Substitutions in a minibinder against a phage gp6-like head-tail connector protein

The target was a phage gp6-like head-tail connector protein from Comamonadaceae. Its binding site was a helical surface on which hydrophobic residues lay beside a cluster of aspartates.

Target sequence: MAIELVTLGQAKAHLRVTHAHEDSDIQLKLNAATRMALAFLDRDVFSTQAELDAAVAAGTARPCPLLAADDDMDMVRAGILLTLGDLFANREEVVTGTITSQLPTGAKACLLPLRRMGA

Starting minibinder, 67 residues: SLPVDEEEIVRFLAENNGAGLSDRLLRKWLYRYLRVITGGRYSDEEYREAVRTIFRRFLEAREAAAQ

The two are predicted to dock like this:
């Protein structure tokens, strides 16, 4: 995961976790929530304009790319945090082998206006 | 009026206001969201009116909760 849209500190603040005992687990869930959100968006997200321009010049950028610094990305961060909260609350289900790979309804609502219209 | 569940949308906004999102961003999101879930088939004025109505109700709910 090359793009850090939500930091571990922000994730812990959202979850109201003040200790470090679960940092590894929270980071893994944050990474999963980020991947799920980006998969739903189906748009490339670049950290800088230079990286975006290089990808376009190389022909590797898909249509309608995003920059991490765009203010619209705060809605993506909100969706990631909602997803993280769900994964954190349901951690017992993960331990039992039940896998929930779908975004929560609220996270989908956050992301839907930004989703690539390609279909 | 749009064929949407305004109460559900107001509730969603109220539950997610704590993510630190500005009112400007939330209005922008709401306009786009309404267009997506209705297939863009209404007029700009109809979407703007729905945004005004829903956002007013959201602000009222937020003010009541602050008391």
């Amino acid at each position: 995961m090359a793009i850090e849209l939500v930091t571990l500190g922000q994730a812990k603040a959202h979850l109201r976790v003040t200790h470090a005992h679960e940092d590894s687990d929270i980071q893994l869930k944050l990474n999963a929530a980020t991947r799920m959100a980006l998969a739903f968006l189906d748009r490339d997200v670049f950290s800088t304009q230079a990286e975006l321009d290089a990808a376009v010049a190389a022909g590797t950028a898909r249509p309608c790319p995003l920059l991490a610094a765009d203010d619209d990305m705060d809605m993506v961060r909100a969706g990631i945090l909602l997803t993280l909260g769900d994964l954190f609350a349901n951690r017992e289900e993960v331990v039992t082998g039940t896998i929930t790979s779908q975004l929560p309804t609220g996270a989908k609502a956050c992301l839907l206006p930004l989703r690539r219209m390609g279909a | 009026s749009l064929p949407v569940d305004e109460e559900e949308i107001v509730r969603f906004l109220a539950e997610n206001n704590g993510a630190g999102l500005s009112d400007r961003l939330l209005r922008k999101w709401l306009y786009r969201y309404l267009r997506v879930i209705t297939g863009g088939r209404y007029s700009d004025e109809e979407y703007r009116e729905a945004v005004r109505t829903i956002f007013r109700r959201f602000l009222e709910a937020r003010e009541a909760a602050a008391q």

The binder's second helix initially supplied most contacts. Its Arg24, Lys28 and Arg32 formed salt bridges with target Asp71 or Asp72, while Leu25, Trp29, Tyr33 and Val36 covered hydrophobic surface. All structures and outcomes here were computed rather than measured, so even the plausible effects remain predictions.

1. Under L21V, predicted binding was far worse than for the starting design, the current lead. Leu21, in a binder loop, had rested against target Asp74 and Met75, and the valine candidate could not be placed reliably. The shorter, beta-branched side chain may have fitted that surface poorly.

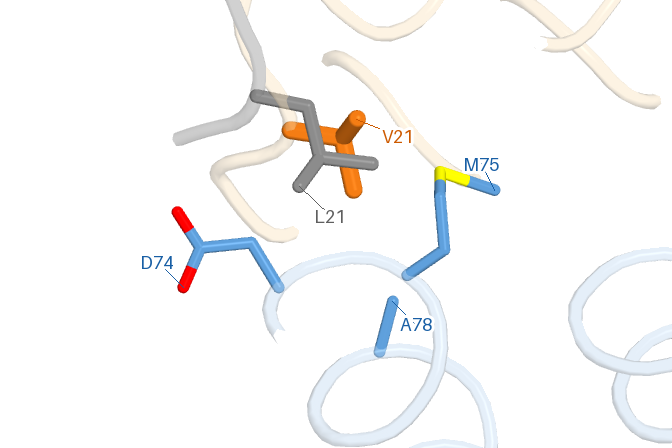
L21V overlaid on the earlier pose, with the old side chain gray, the new one orange and target Asp74, Met75 and Ala78 blue. Here and below, any dashes link polar atoms that lie close in one sampled model; a bond that most other predictions lack is treated as absent in the text.

2. In models of the complex, the R32A candidate bound far less favorably than the current lead. Binder Arg32 had paired with target Asp72 and lain against Pro113. Alanine offered neither charge nor reach, which probably explains why no dependable binding arrangement emerged.

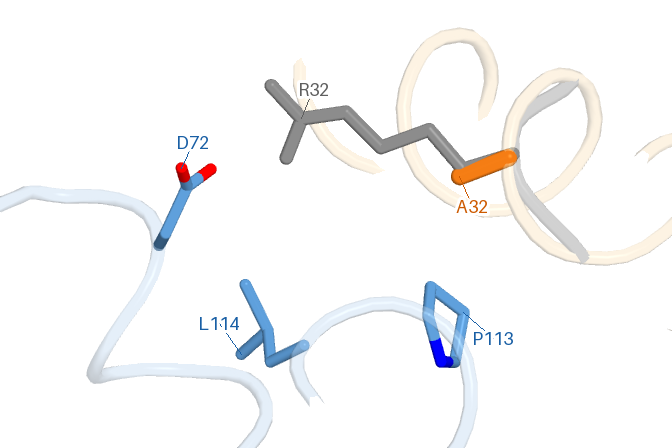
R32A overlaid on the earlier pose, near target Asp72, Pro113 and Leu114.

3. L21M greatly weakened predicted binding relative to the current lead. Methionine kept the loop position hydrophobic, yet the binder's placement became uncertain. Leucine's contact with target Asp74 and Met75 therefore seemed to depend on shape as well as hydrophobicity.

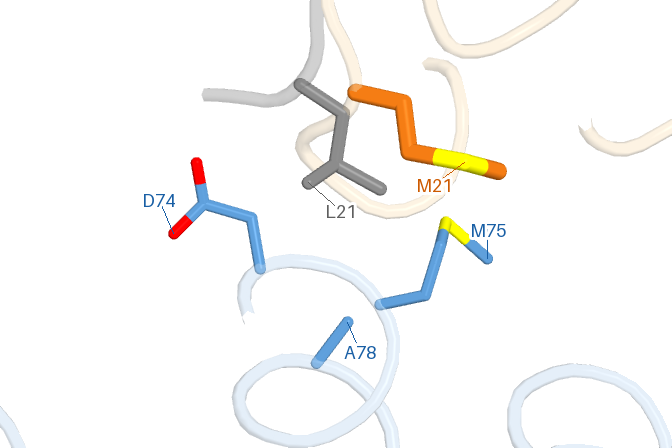
L21M overlaid on the earlier pose, near target Asp74, Met75 and Ala78.

4. The K28T candidate was predicted to bind far less tightly than the current lead. Lys28, in the binder's second helix, had formed a salt bridge with target Asp72. Short, neutral threonine could not supply that pairing, a likely reason the model found no convincing complex.

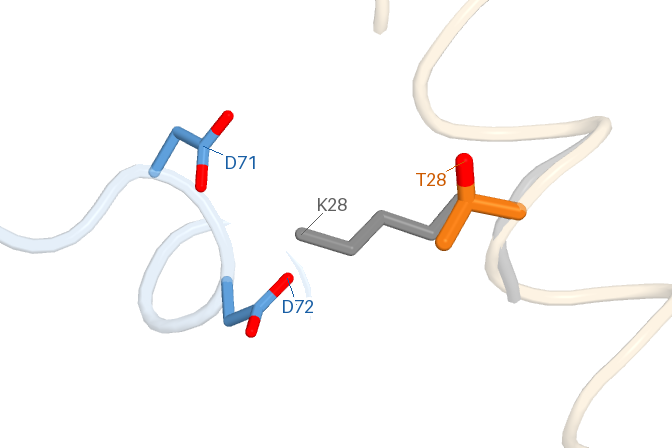
K28T overlaid on the earlier pose, near target Asp71 and Asp72.

5. Given N16I and W29I, the binder was expected to bind far worse than the current lead. Asn16 in its first helix had only grazed target Leu82, whereas Trp29 had contacted target Met75, Ala109, Cys110 and Pro113 and hydrogen-bonded to the backbone of Ala109 and Cys110. The candidate had no reliable placement. Losing tryptophan's ring was a plausible cause, but neither substitution was tested alone.

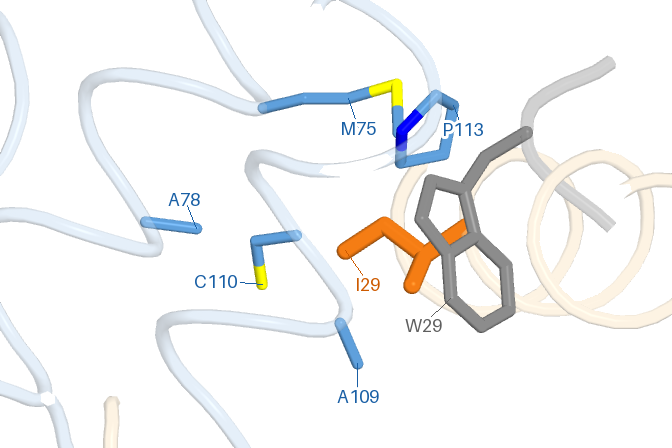
W29I with target Met75, Ala78, Ala109, Cys110 and Pro113.

6. When the E15Q candidate was assessed, its computed binding was stronger than the current lead's. Position 15, in the binder's first helix, made no lasting target contact as either glutamate or glutamine, so the contacts did not explain the gain. Removing a negative charge may have eased the approach to an acidic site. E15Q was carried forward.

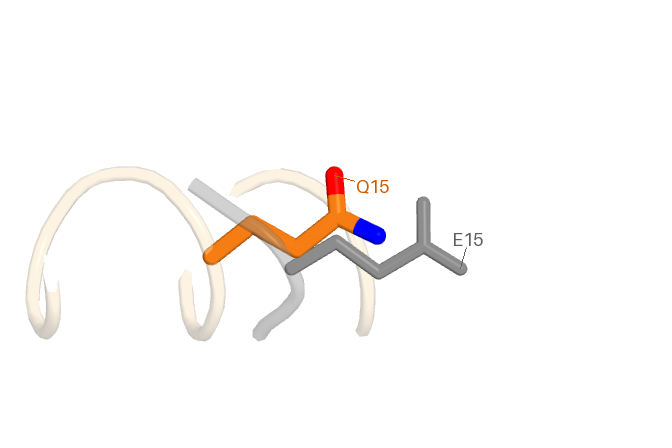
E15Q, with no target residue close enough to be drawn.

7. Under V36F, modelled binding was far worse than for the current lead. Val36 in the binder's second helix had sat against target Leu112, and with phenylalanine the complex became uncertain. The ring was perhaps too bulky for a contact that suited a compact side chain.

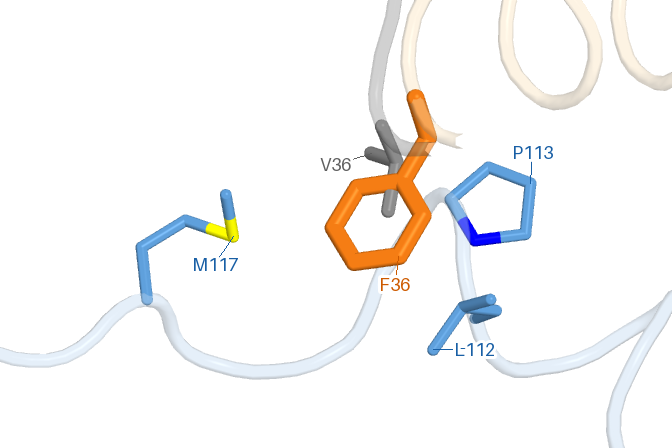
V36F with target Leu112, Pro113 and Met117.

8. In the modelled complex, the R32V candidate bound far less favorably than the current lead. No trustworthy arrangement replaced the one in which binder Arg32 met target Asp72 and Pro113. As with alanine, a short nonpolar side chain apparently could not stand in for a long, charged one.

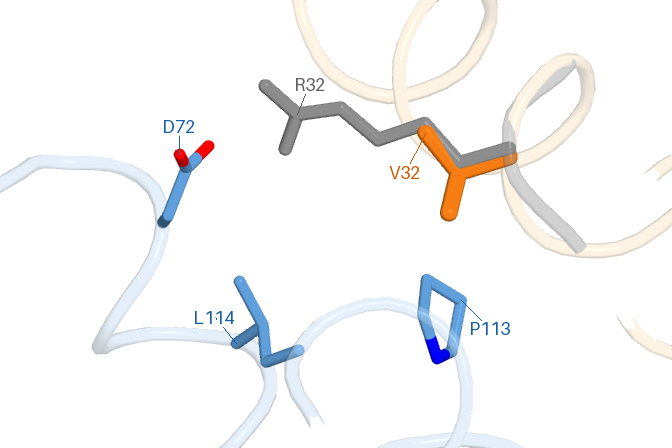
R32V overlaid on the earlier pose, near target Asp72, Pro113 and Leu114.

9. L21Y sharply weakened predicted binding compared with the current lead. It put a large ring where the binder's loop had met target Asp74 and Met75, and left the binding mode unresolved. Smaller, more flexible and larger replacements had now all fared badly, suggesting a close fit for leucine.

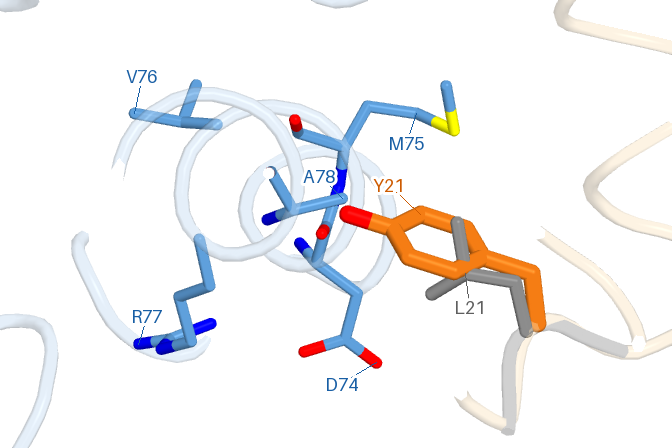
L21Y overlaid on the earlier pose, near target Asp74, Met75, Val76, Arg77 and Ala78.

10. The candidate with N16F and E60A was predicted to bind more tightly than the current lead. In that lead, binder Asn16 had only brushed target Ala78 and Cys110, whereas Phe16 settled against both and against Leu82. Position 60, in the third helix, had no stable target contact before or after. Binder Trp29 gained packing and a backbone hydrogen bond with target Cys110, while binder Phe12, Leu21 and Tyr33 lost contact with target Cys110, Met75 and Pro113, respectively. Covering a hydrophobic patch with a ring was a plausible explanation, although the two effects were not separated. Both substitutions were carried forward.

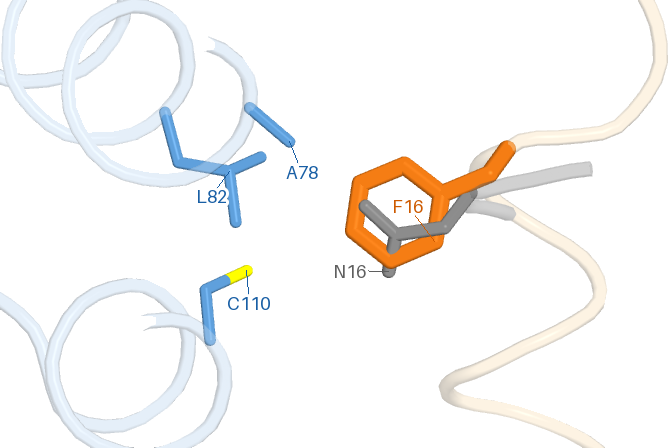
N16F with target Ala78, Leu82 and Cys110.

11. Given F16V and R32Q, the binder was expected to bind worse than the current lead. Its Val16 lost target Ala78 and only skimmed Leu82 and Cys110, while its Gln32 stayed against target Pro113 but lost the salt bridge to Asp72. Binder Phe12 and Leu21 regained target Cys110 and Met75, respectively, without making up the difference. Either substitution could have contributed. Glutamine's length may explain why this complex stayed well defined, unlike those with alanine or valine at position 32.

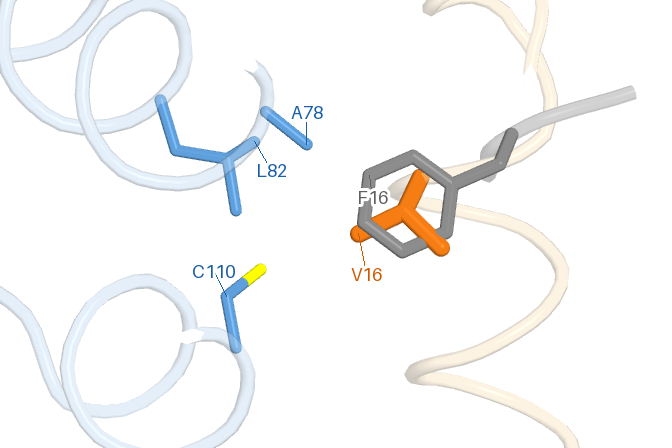
F16V with target Ala78, Leu82 and Cys110.

12. When L25K and W29F were assessed together, computed binding was far weaker than the current lead's. Both altered the binder's second helix, and no credible complex resulted. Lysine put a charge where Leu25 had touched hydrophobic target Met75, and phenylalanine lacked the ring NH available to Trp29 for bonding to the target backbone. Either change, or both, may have been responsible.

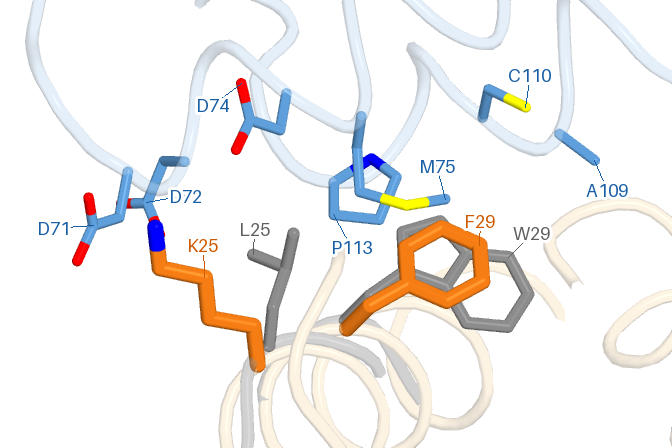
L25K and W29F overlaid on the earlier pose, near target residues including Asp74, Met75, Ala109 and Cys110.

13. Under R32Y, predicted binding was far worse than for the current lead. The binder could no longer be positioned with confidence. Tyrosine was large but neutral and rigid, so size alone seemed unable to reproduce arginine's contacts with target Asp72 and Pro113.

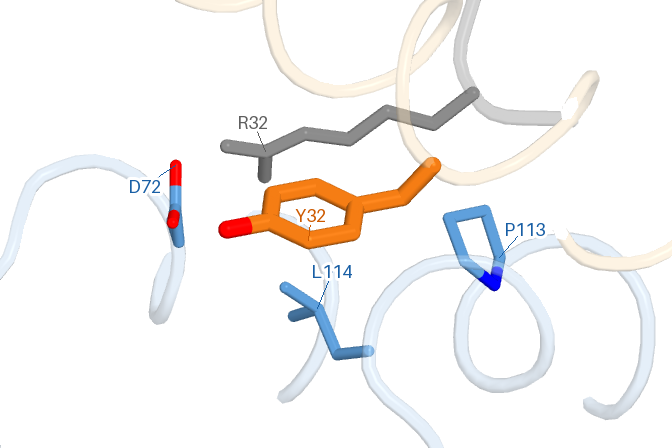
R32Y with target Asp72, Pro113 and Leu114.

14. In models of the complex, the P3D candidate bound about as favorably as the current lead. Position 3, in a loop near the binder's N terminus, made no persistent target contact with either side chain. Binder Tyr33 picked up target Pro113 without evident benefit, and the substitution was not kept.

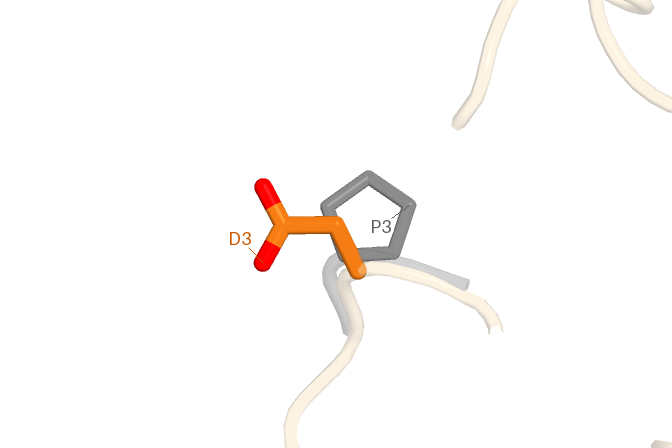
P3D, with no target residue close enough to be drawn.

15. L25P greatly weakened modelled binding relative to the current lead. Binder Leu25 had lain against target Met75, whereas Pro25 met Asp71. Binder Leu26 took over the Met75 contact, and Phe12 and Tyr33 gained target Cys110 and Pro113, respectively. Proline lacks the backbone NH used in helical hydrogen bonding, so it may have distorted the second helix at a cost these contacts could not offset.

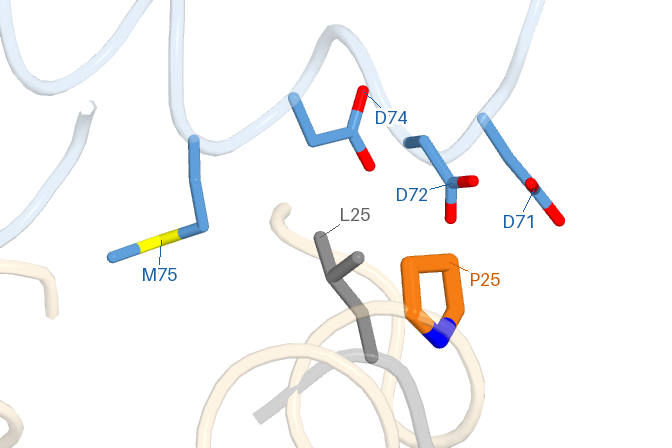
L25P with target Asp71, Asp72, Asp74 and Met75.

16. The E63R candidate was predicted to bind about as tightly as the current lead. Neither side chain at this position in the binder's third helix engaged the target steadily. Simply making the binder more positive did not appear to be enough, and the substitution was not kept.

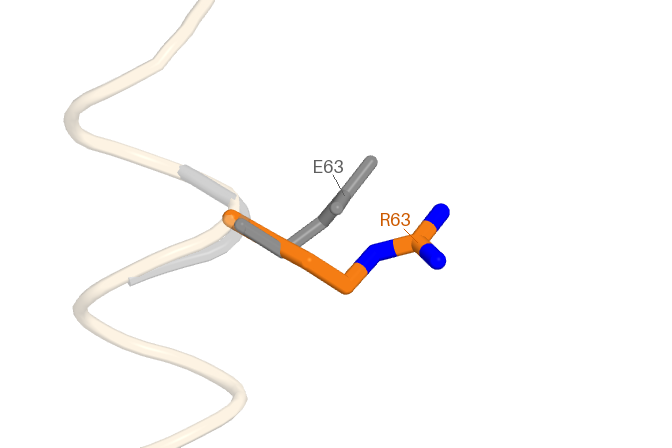
E63R, with no target residue close enough to be drawn.

17. Given G18A, the binder was expected to bind better than the current lead. Gly18 in its first helix had made no lasting contact, and Ala18 only grazed target His14. Nearby, binder Phe12 gained target Thr105, Phe16 traded target Ala78 for Ala109, and Ala19 took up Ala78. Binder Leu25 lost target Met75. Alanine favors helices more than glycine does, so it may have steadied the first helix and adjusted its seating. G18A was carried forward.

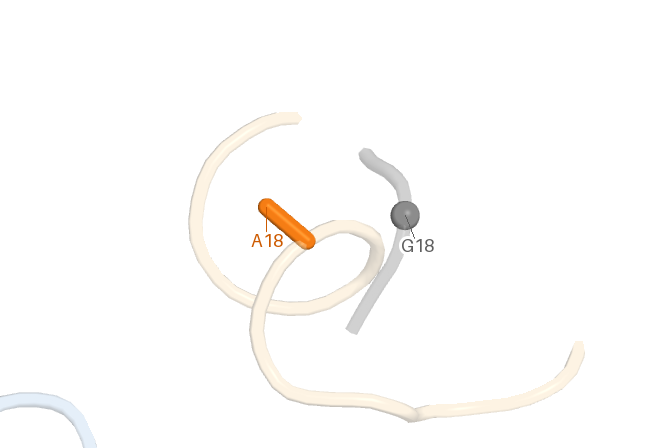
G18A, with the old binder overlaid on the new pose and no target residue close enough to be drawn.

18. When W29F was assessed alone, computed binding was weaker than the current lead's. Binder Phe29 retained the contacts with target Met75, Ala109, Cys110 and Pro113, and binder Leu21 gained target Ala78, but the backbone hydrogen bonds to Ala109 and Cys110 disappeared. This suggested that tryptophan's ring NH added something beyond aromatic packing.

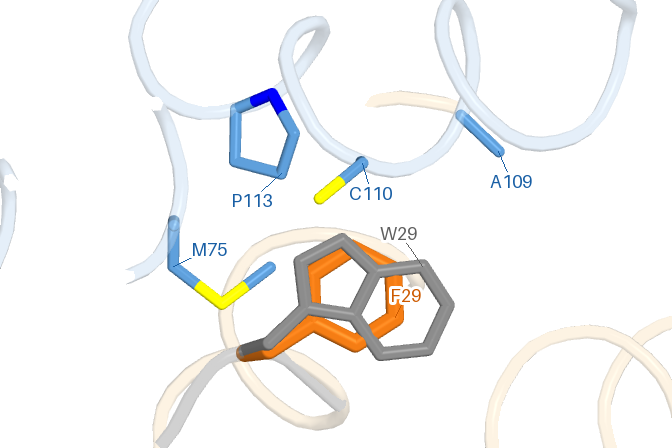
W29F with target Met75, Ala109, Cys110 and Pro113.

The best design overall was candidate 17, which carried E15Q, N16F, G18A and E60A. It was predicted to bind far better than the starting design, with a confidently modelled interface.

Final sequence: SLPVDEEEIVRFLAQFNAAGLSDRLLRKWLYRYLRVITGGRYSDEEYREAVRTIFRRFLAAREAAAQ

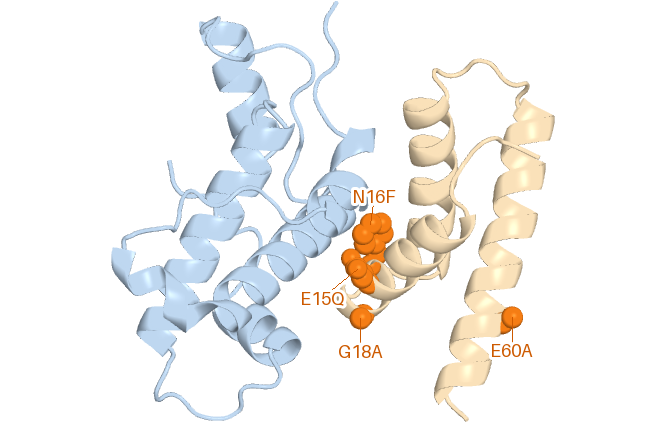
The final complex, with the target pale blue, the binder pale orange and side chains that differ from the start shown as orange spheres.

The predictions favored an aromatic and hydrophobic binder face bordered by long, basic side chains. At its center, Trp29 combined packing with hydrogen bonds to the backbone of target Ala109 and Cys110. Binder Phe12, Phe16 and Ala19 extended coverage across target Ala78, Leu82, Thr105 and Gly106, while Tyr33 and compact Val36 met target Leu112. Binder Leu21 fitted against target Asp74 and Met75, with Leu25 alongside. The target's acidic edge suited binder Arg24 opposite Asp71, and Lys28 and Arg32 opposite Asp72. Glutamine at binder position 15 and alanine at 18 were also favored despite little or no direct contact. The predictions argued against replacing Leu21, removing the charge at 28 or 32, giving up tryptophan at 29, introducing proline at 25 or placing a bulky ring at 36.